# Editing an antibody Fv against an HPr domain-containing protein

The target is an HPr domain-containing protein from Desulfobulbaceae bacterium A2.

Target sequence: MREERCLTVCNARGVHCRVATCLKEIADAYPGTISLVTGDQEACCDSVLAVLGLGLERGVQVTVRAEGADVSKVLDAVSTLLAMEQDP

Starting Fv, numbered sequentially along each chain: VH: EVKLLESGPGLVAPSESLSITCTISGFSITDHSVSWIRQPPGKGLEWLGVISDDGETSFNSLFKSRLSITRDNSKSQVFLEMDSLQTDDTAMYYCAKNTEVDVLDYWGQGTSVTVSS VL: EIVMTQSPKFMSTSIGDRVNITCKATQNIYLWLTWYQQKPGQSPQALIFLANLRHTGVPARFTGSGSGTDFTLTINNVKSEDLADYFCLQSHEYPHTFGSGTKLEIK

Every structure here is predicted, and every binding outcome is inferred from those predictions rather than measured.

## 1. Heavy V101Q

Heavy V101Q, in CDR-H3, reduces predicted binding relative to the starting design. Heavy Val101 rests against Asp76, Ala77 and Thr80 on a target helix, and with glutamine the complex has no reliable pose. A longer, polar side chain probably suits this compact patch poorly. The starting design remains the current lead.

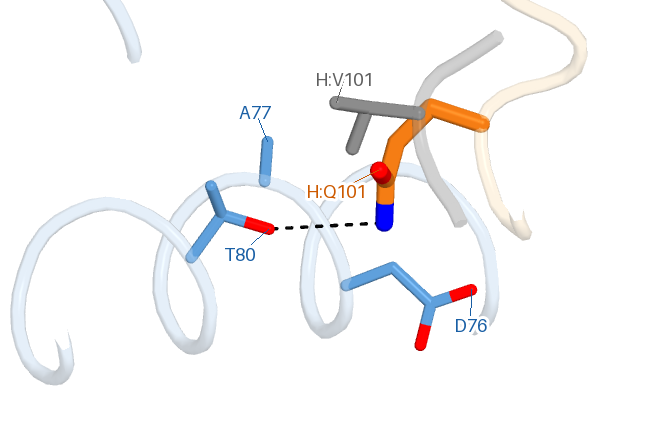
Heavy V101Q, with the old side chain in gray, the new one in orange, and target Asp76, Ala77 and Thr80 in blue. In every panel, a dashed line is a polar contact in that particular model; some don't hold up in repeat predictions, and the text doesn't count them.

## 2. Light W32Q, F49T and R54Y

With light W32Q, F49T and R54Y, the modelled interaction gets weaker. In the current lead, light Trp32 lies against target Lys73, and light Phe49, a framework residue, covers target Thr80 and Met84. Light Arg54 hydrogen-bonds to the backbone of target Pro88, though it sits near the like-charged target Arg18. The variant cannot be placed confidently. Losing two aromatic surfaces may outweigh any relief of repulsion.

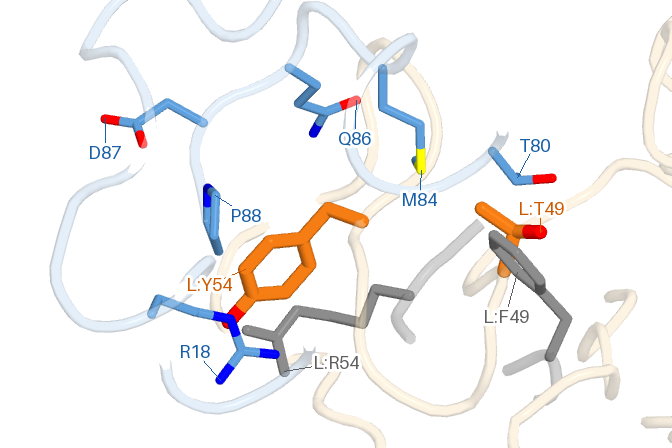
Light R54Y and F49T, with target residues including Arg18, Thr80, Met84 and Pro88.

## 3. Heavy V101I

Heavy V101I makes predicted binding weaker. Isoleucine keeps valine's branching and hydrophobicity, yet the packing on target Asp76, Ala77 and Thr80 gives way to an uncertain pose. Since glutamine is also larger than valine, limited room is a plausible common cause.

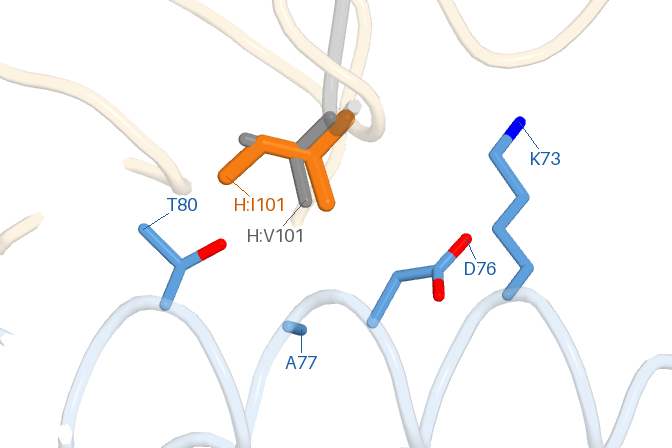
Heavy V101I laid onto the earlier design's pose, beside target Lys73, Asp76, Ala77 and Thr80.

## 4. Light Y30S, L31S and F49L

Predicted binding is reduced by light Y30S, L31S and F49L together. In CDR-L1, light Tyr30 meets target Pro31, and light Leu31 meets target Ile26 and Ala29. Serines offer these nonpolar partners little surface, while F49L removes the ring over target Thr80 and Met84. No dependable pose emerges, perhaps because so much hydrophobic packing goes at once.

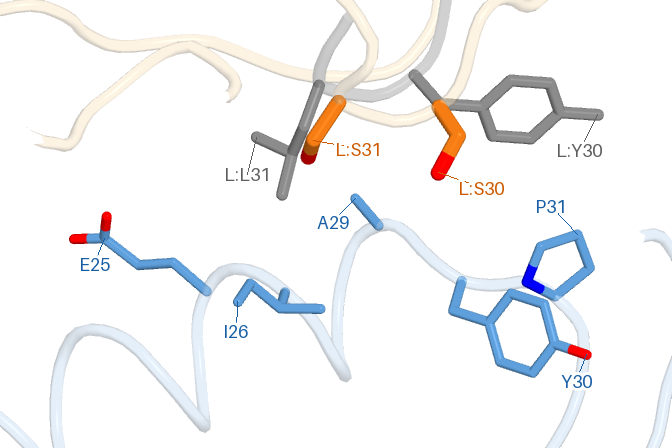
Light L31S and Y30S, with target residues including Ile26, Ala29 and Pro31.

## 5. Light F49Y

Light F49Y alone weakens the modelled interaction. It adds only a hydroxyl to the ring that contacts target Thr80 and Met84, but the docking becomes uncertain. The hydroxyl may lack space or a hydrogen-bond partner there.

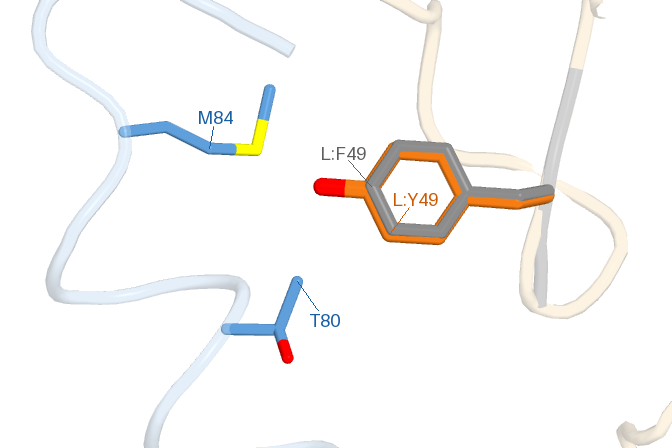
Light F49Y laid onto the earlier design's pose, near target Thr80 and Met84.

## 6. Light W32F, F49L and S91D

Combining light W32F, F49L and S91D gives weaker predicted binding. The first two edits shrink the side chains touching target Lys73, Thr80 and Met84. In CDR-L3, light Ser91 makes a backbone hydrogen bond to that same lysine. An aspartate could in principle attract it, but there is no trustworthy pose to show this, and the three effects cannot be separated.

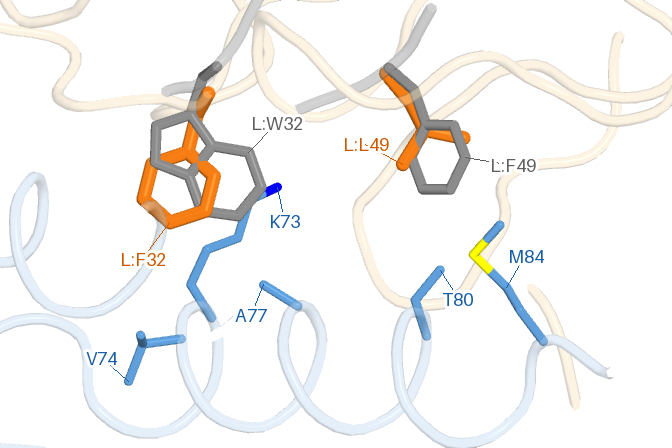
Light W32F and F49L, with target Lys73, Val74, Ala77, Thr80 and Met84.

## 7. Heavy I29L with light N52S and H92D

With heavy I29L and light N52S and H92D, predicted binding is much stronger. In CDR-L2, light Ser52 keeps asparagine's hydrogen bond to target Glu25, gives up the packing against it, and gains a backbone hydrogen bond to target Arg18. In CDR-L3, light Asp92 keeps the backbone hydrogen bond to target Lys73 and adds a salt bridge to its positive side chain. Heavy position 29, in CDR-H1, has no consistent target contact before or after.

The new polar contacts are a likely explanation, although no single edit can take the credit. All three are carried forward in the current lead.

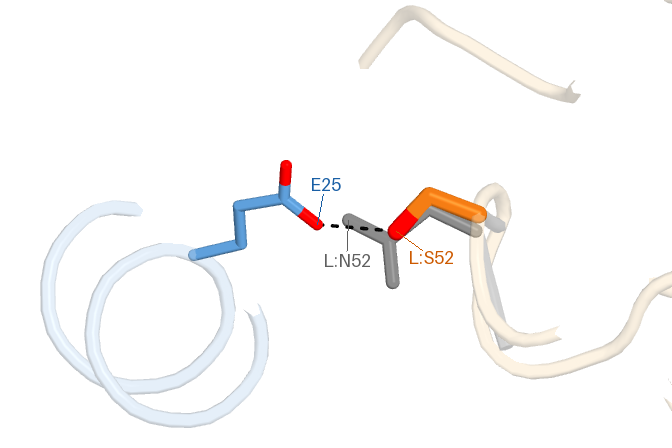
Light N52S beside target Glu25.

## 8. Light S52D

Light S52D greatly reduces predicted binding. The serine's hydrogen bonds to target Arg18 and Glu25 disappear, and a carboxylate now sits near the negatively charged Glu25. Trading a hydrogen-bond donor for a repelling charge probably explains the loss.

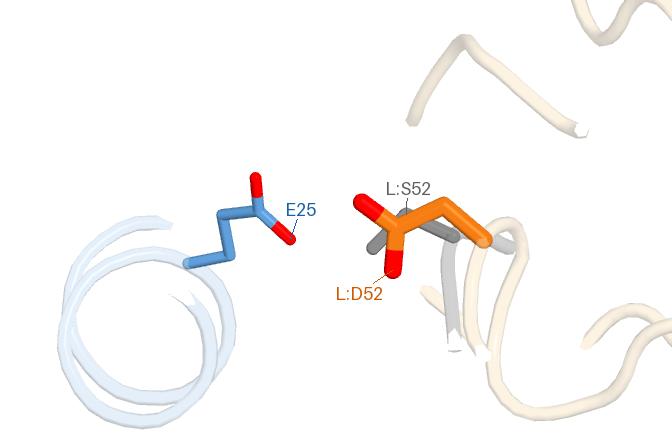
Light S52D beside target Glu25.

## 9. Heavy E100S and V101T

The modelled interaction gets much weaker with heavy E100S and V101T. Removing heavy Glu100 might ease repulsion from target Asp76, but threonine also puts a hydroxyl where heavy Val101 had a methyl group. The Fv adopts a different pose, with heavy Ser100 against target Thr21 and Cys22, heavy Thr101 against target Cys22 and Glu25, and both hydrogen-bonded to Glu25. These contacts apparently do not make up for leaving the original site.

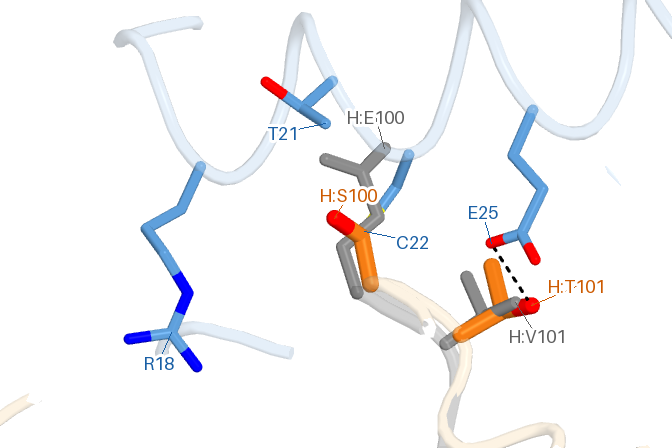
Heavy V101T and E100S, with the old binder laid onto the new pose, near target Arg18, Thr21, Cys22 and Glu25.

## 10. Light W32A and S52N

Light W32A and S52N make predicted binding far weaker. Alanine removes the indole beside target Lys73, and asparagine replaces the serine that bonds to target Arg18 and Glu25. The variant has no well-defined pose, and either edit could be responsible.

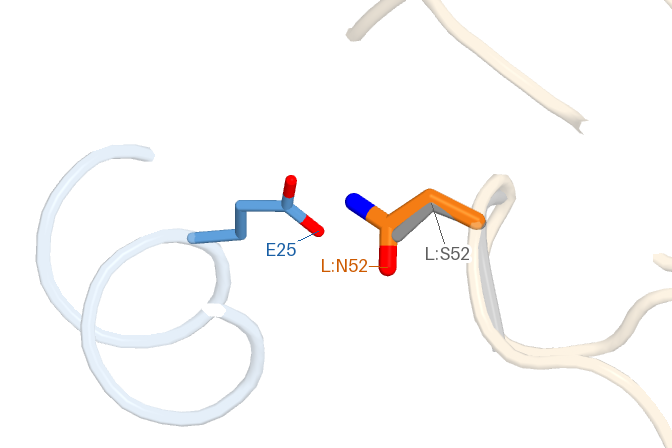
Light S52N laid onto the earlier design's pose, next to target Glu25.

## 11. Heavy E100M with light L50F and L53I

After heavy E100M and light L50F and L53I, predicted binding is sharply reduced. In the current lead, light Leu50 touches target Ala77, and light Leu53 sits among target Cys22, Leu81 and Pro88. A bulky ring and a shifted branch point may disturb this CDR-L2 packing, even with the heavy-chain charge near target Asp76 gone. The pose is too uncertain to confirm that.

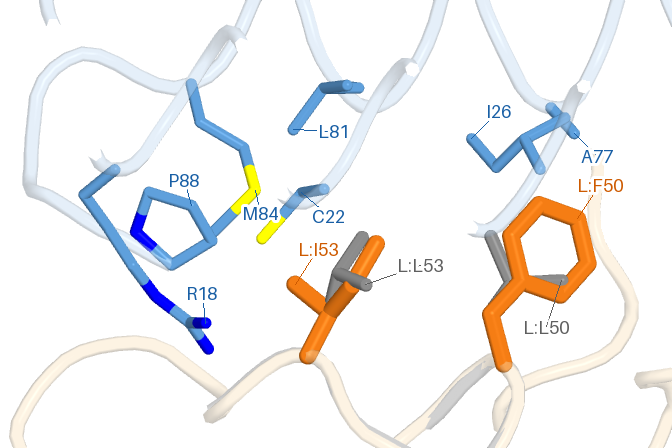
Light L53I and L50F laid onto the earlier design's pose, with target residues including Cys22, Ala77, Leu81 and Pro88.

## 12. Light F49Y and S91K

Pairing light F49Y with S91K leaves the modelled interaction much weaker. Tyrosine over target Thr80 and Met84 was already unfavorable in trial 5. Light Ser91 now only grazes target Lys73, and a lysine in its place could repel that residue. No reliable pose shows how the edits share the loss.

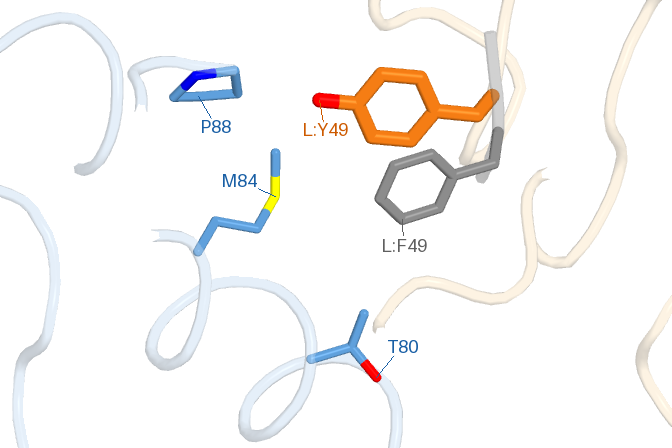
Light F49Y with target Thr80, Met84 and Pro88.

## 13. Heavy E100Y with light L31W and R54F

Heavy E100Y with light L31W and R54F greatly weakens predicted binding. The edits remove the like charges near target Asp76 and Arg18, yet the Fv no longer docks convincingly. Tryptophan may be too large against target Ile26 and Ala29, and phenylalanine's side chain cannot hydrogen-bond to the backbone of target Pro88.

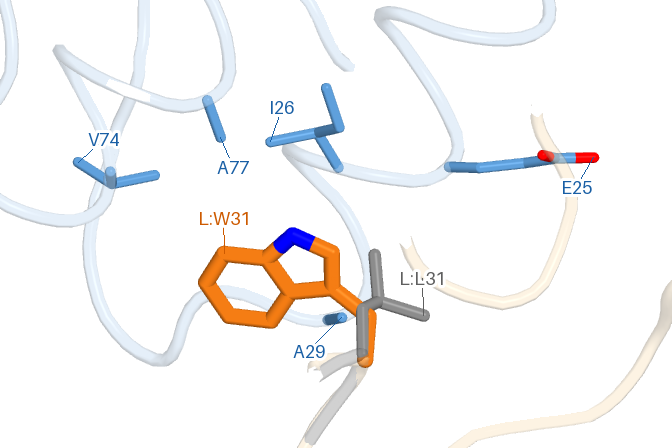
Light L31W laid onto the earlier design's pose, near target Glu25, Ile26, Ala29, Val74 and Ala77.

## 14. Light L31I

With light L31I, predicted binding is much weaker. Leucine reaches both target Ile26 and Ala29, whereas isoleucine here retains only Ile26. Branching closer to the backbone may alter the fit, although this small change in contacts hardly explains so large a drop.

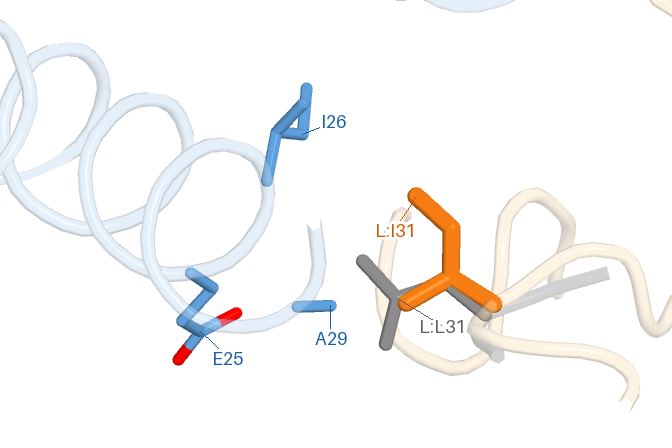
Light L31I with target Glu25, Ile26 and Ala29.

## 15. Light L53M

Light L53M improves predicted binding. Methionine keeps the contacts with target Cys22 and Pro88 and exchanges target Leu81 for Ile26. Light Leu31 also gains packing against target Glu25. A flexible, unbranched chain may follow this hydrophobic surface better than a branched one. The edit joins the current lead.

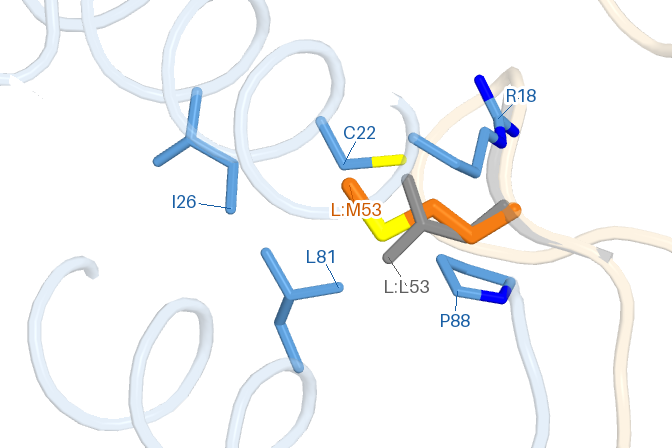
Light L53M among target Arg18, Cys22, Ile26, Leu81 and Pro88.

## 16. Light W32L and T56N

Light W32L and T56N together make the modelled interaction far weaker. Light Thr56 only brushes target Gln86, whereas light Trp32 offers a broad aromatic surface to target Lys73. The variant's placement is unresolved. Every replacement of this tryptophan has accompanied a loss, which suggests that it matters, though each came with other edits.

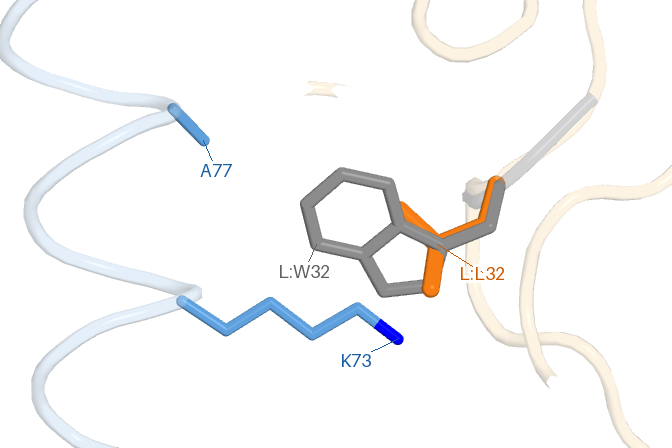
Light W32L laid onto the earlier design's pose, beside target Lys73 and Ala77.

## 17. Light S91R

Predicted binding is greatly reduced by light S91R. Like serine, arginine makes only marginal contact with target Lys73. Elsewhere, light Leu31 loses its packing on target Glu25, and heavy Glu100 is no longer near target Asp76. The large, positive side chain may shift the interface, but its own contacts do not explain the result.

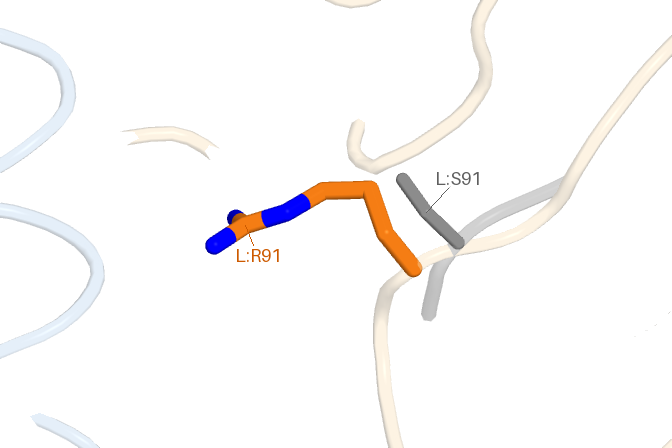
Light S91R, with no target residue close enough to be drawn.

## 18. Light L31I and H55Q

With light L31I and H55Q, the modelled interaction gets stronger. Light Ile31 loses leucine's contact with target Glu25 but holds both target Ile26 and Ala29, unlike in trial 14. Light position 55, in CDR-L2, has no lasting target contact as either residue, so the contacts do not explain the gain. Isoleucine's different showing could reflect light Gln55, the inherited light Met53, or both. Both edits are kept.

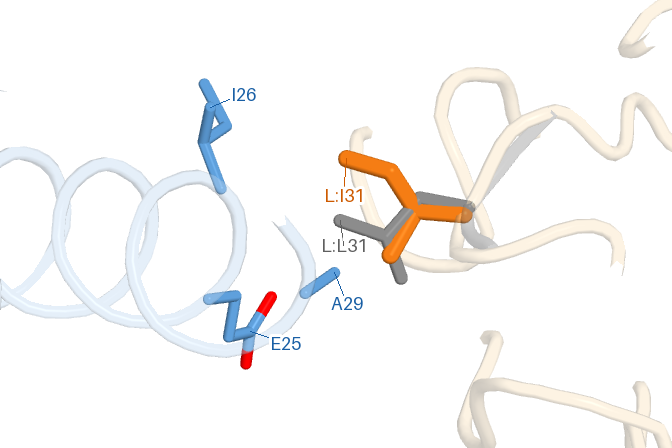
Light L31I beside target Glu25, Ile26 and Ala29.

## The final design and what the target favors

The best design comes from trial 18 and carries heavy I29L with light L31I, N52S, L53M, H55Q and H92D. Its interface is confidently modelled, and its predicted binding is much stronger than that of the starting Fv.

Final sequence: VH: EVKLLESGPGLVAPSESLSITCTISGFSLTDHSVSWIRQPPGKGLEWLGVISDDGETSFNSLFKSRLSITRDNSKSQVFLEMDSLQTDDTAMYYCAKNTEVDVLDYWGQGTSVTVSS VL: EIVMTQSPKFMSTSIGDRVNITCKATQNIYIWLTWYQQKPGQSPQALIFLASMRQTGVPARFTGSGSGTDFTLTINNVKSEDLADYFCLQSDEYPHTFGSGTKLEIK

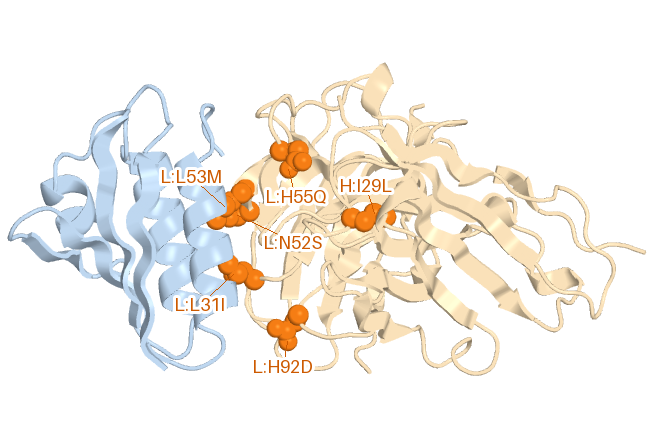
The whole final complex, with the target in pale blue, the binder in pale orange and the side chains that differ from the start as orange spheres.

The predictions favor closely fitted hydrophobic side chains against the target's helices, mostly from the light chain. These include flexible Met53 against target Cys22, Ile26 and Pro88, Phe49 over target Thr80 and Met84, and Leu50 on target Ala77. Light position 31 suits a medium aliphatic residue against target Ile26 and Ala29, with leucine or isoleucine preferred according to context, while light Tyr30 covers target Ala29 and Pro31. Heavy position 101 favors a small valine.

Among polar contacts, the predictions favor a small, neutral donor at light 52 for target Glu25, and an aspartate at light 92 for target Lys73, with light Trp32 alongside. Light Arg54 retains its bond to the backbone of target Pro88. Several of these preferences rest on combined edits and are therefore tentative.

The predictions argue against a negative charge at light 52, a large positive residue at light 91, a hydroxyl on the ring at light 49, and extra bulk at heavy 101. They also give no support for removing like charges while changing established packing, since every such combination weakens predicted binding.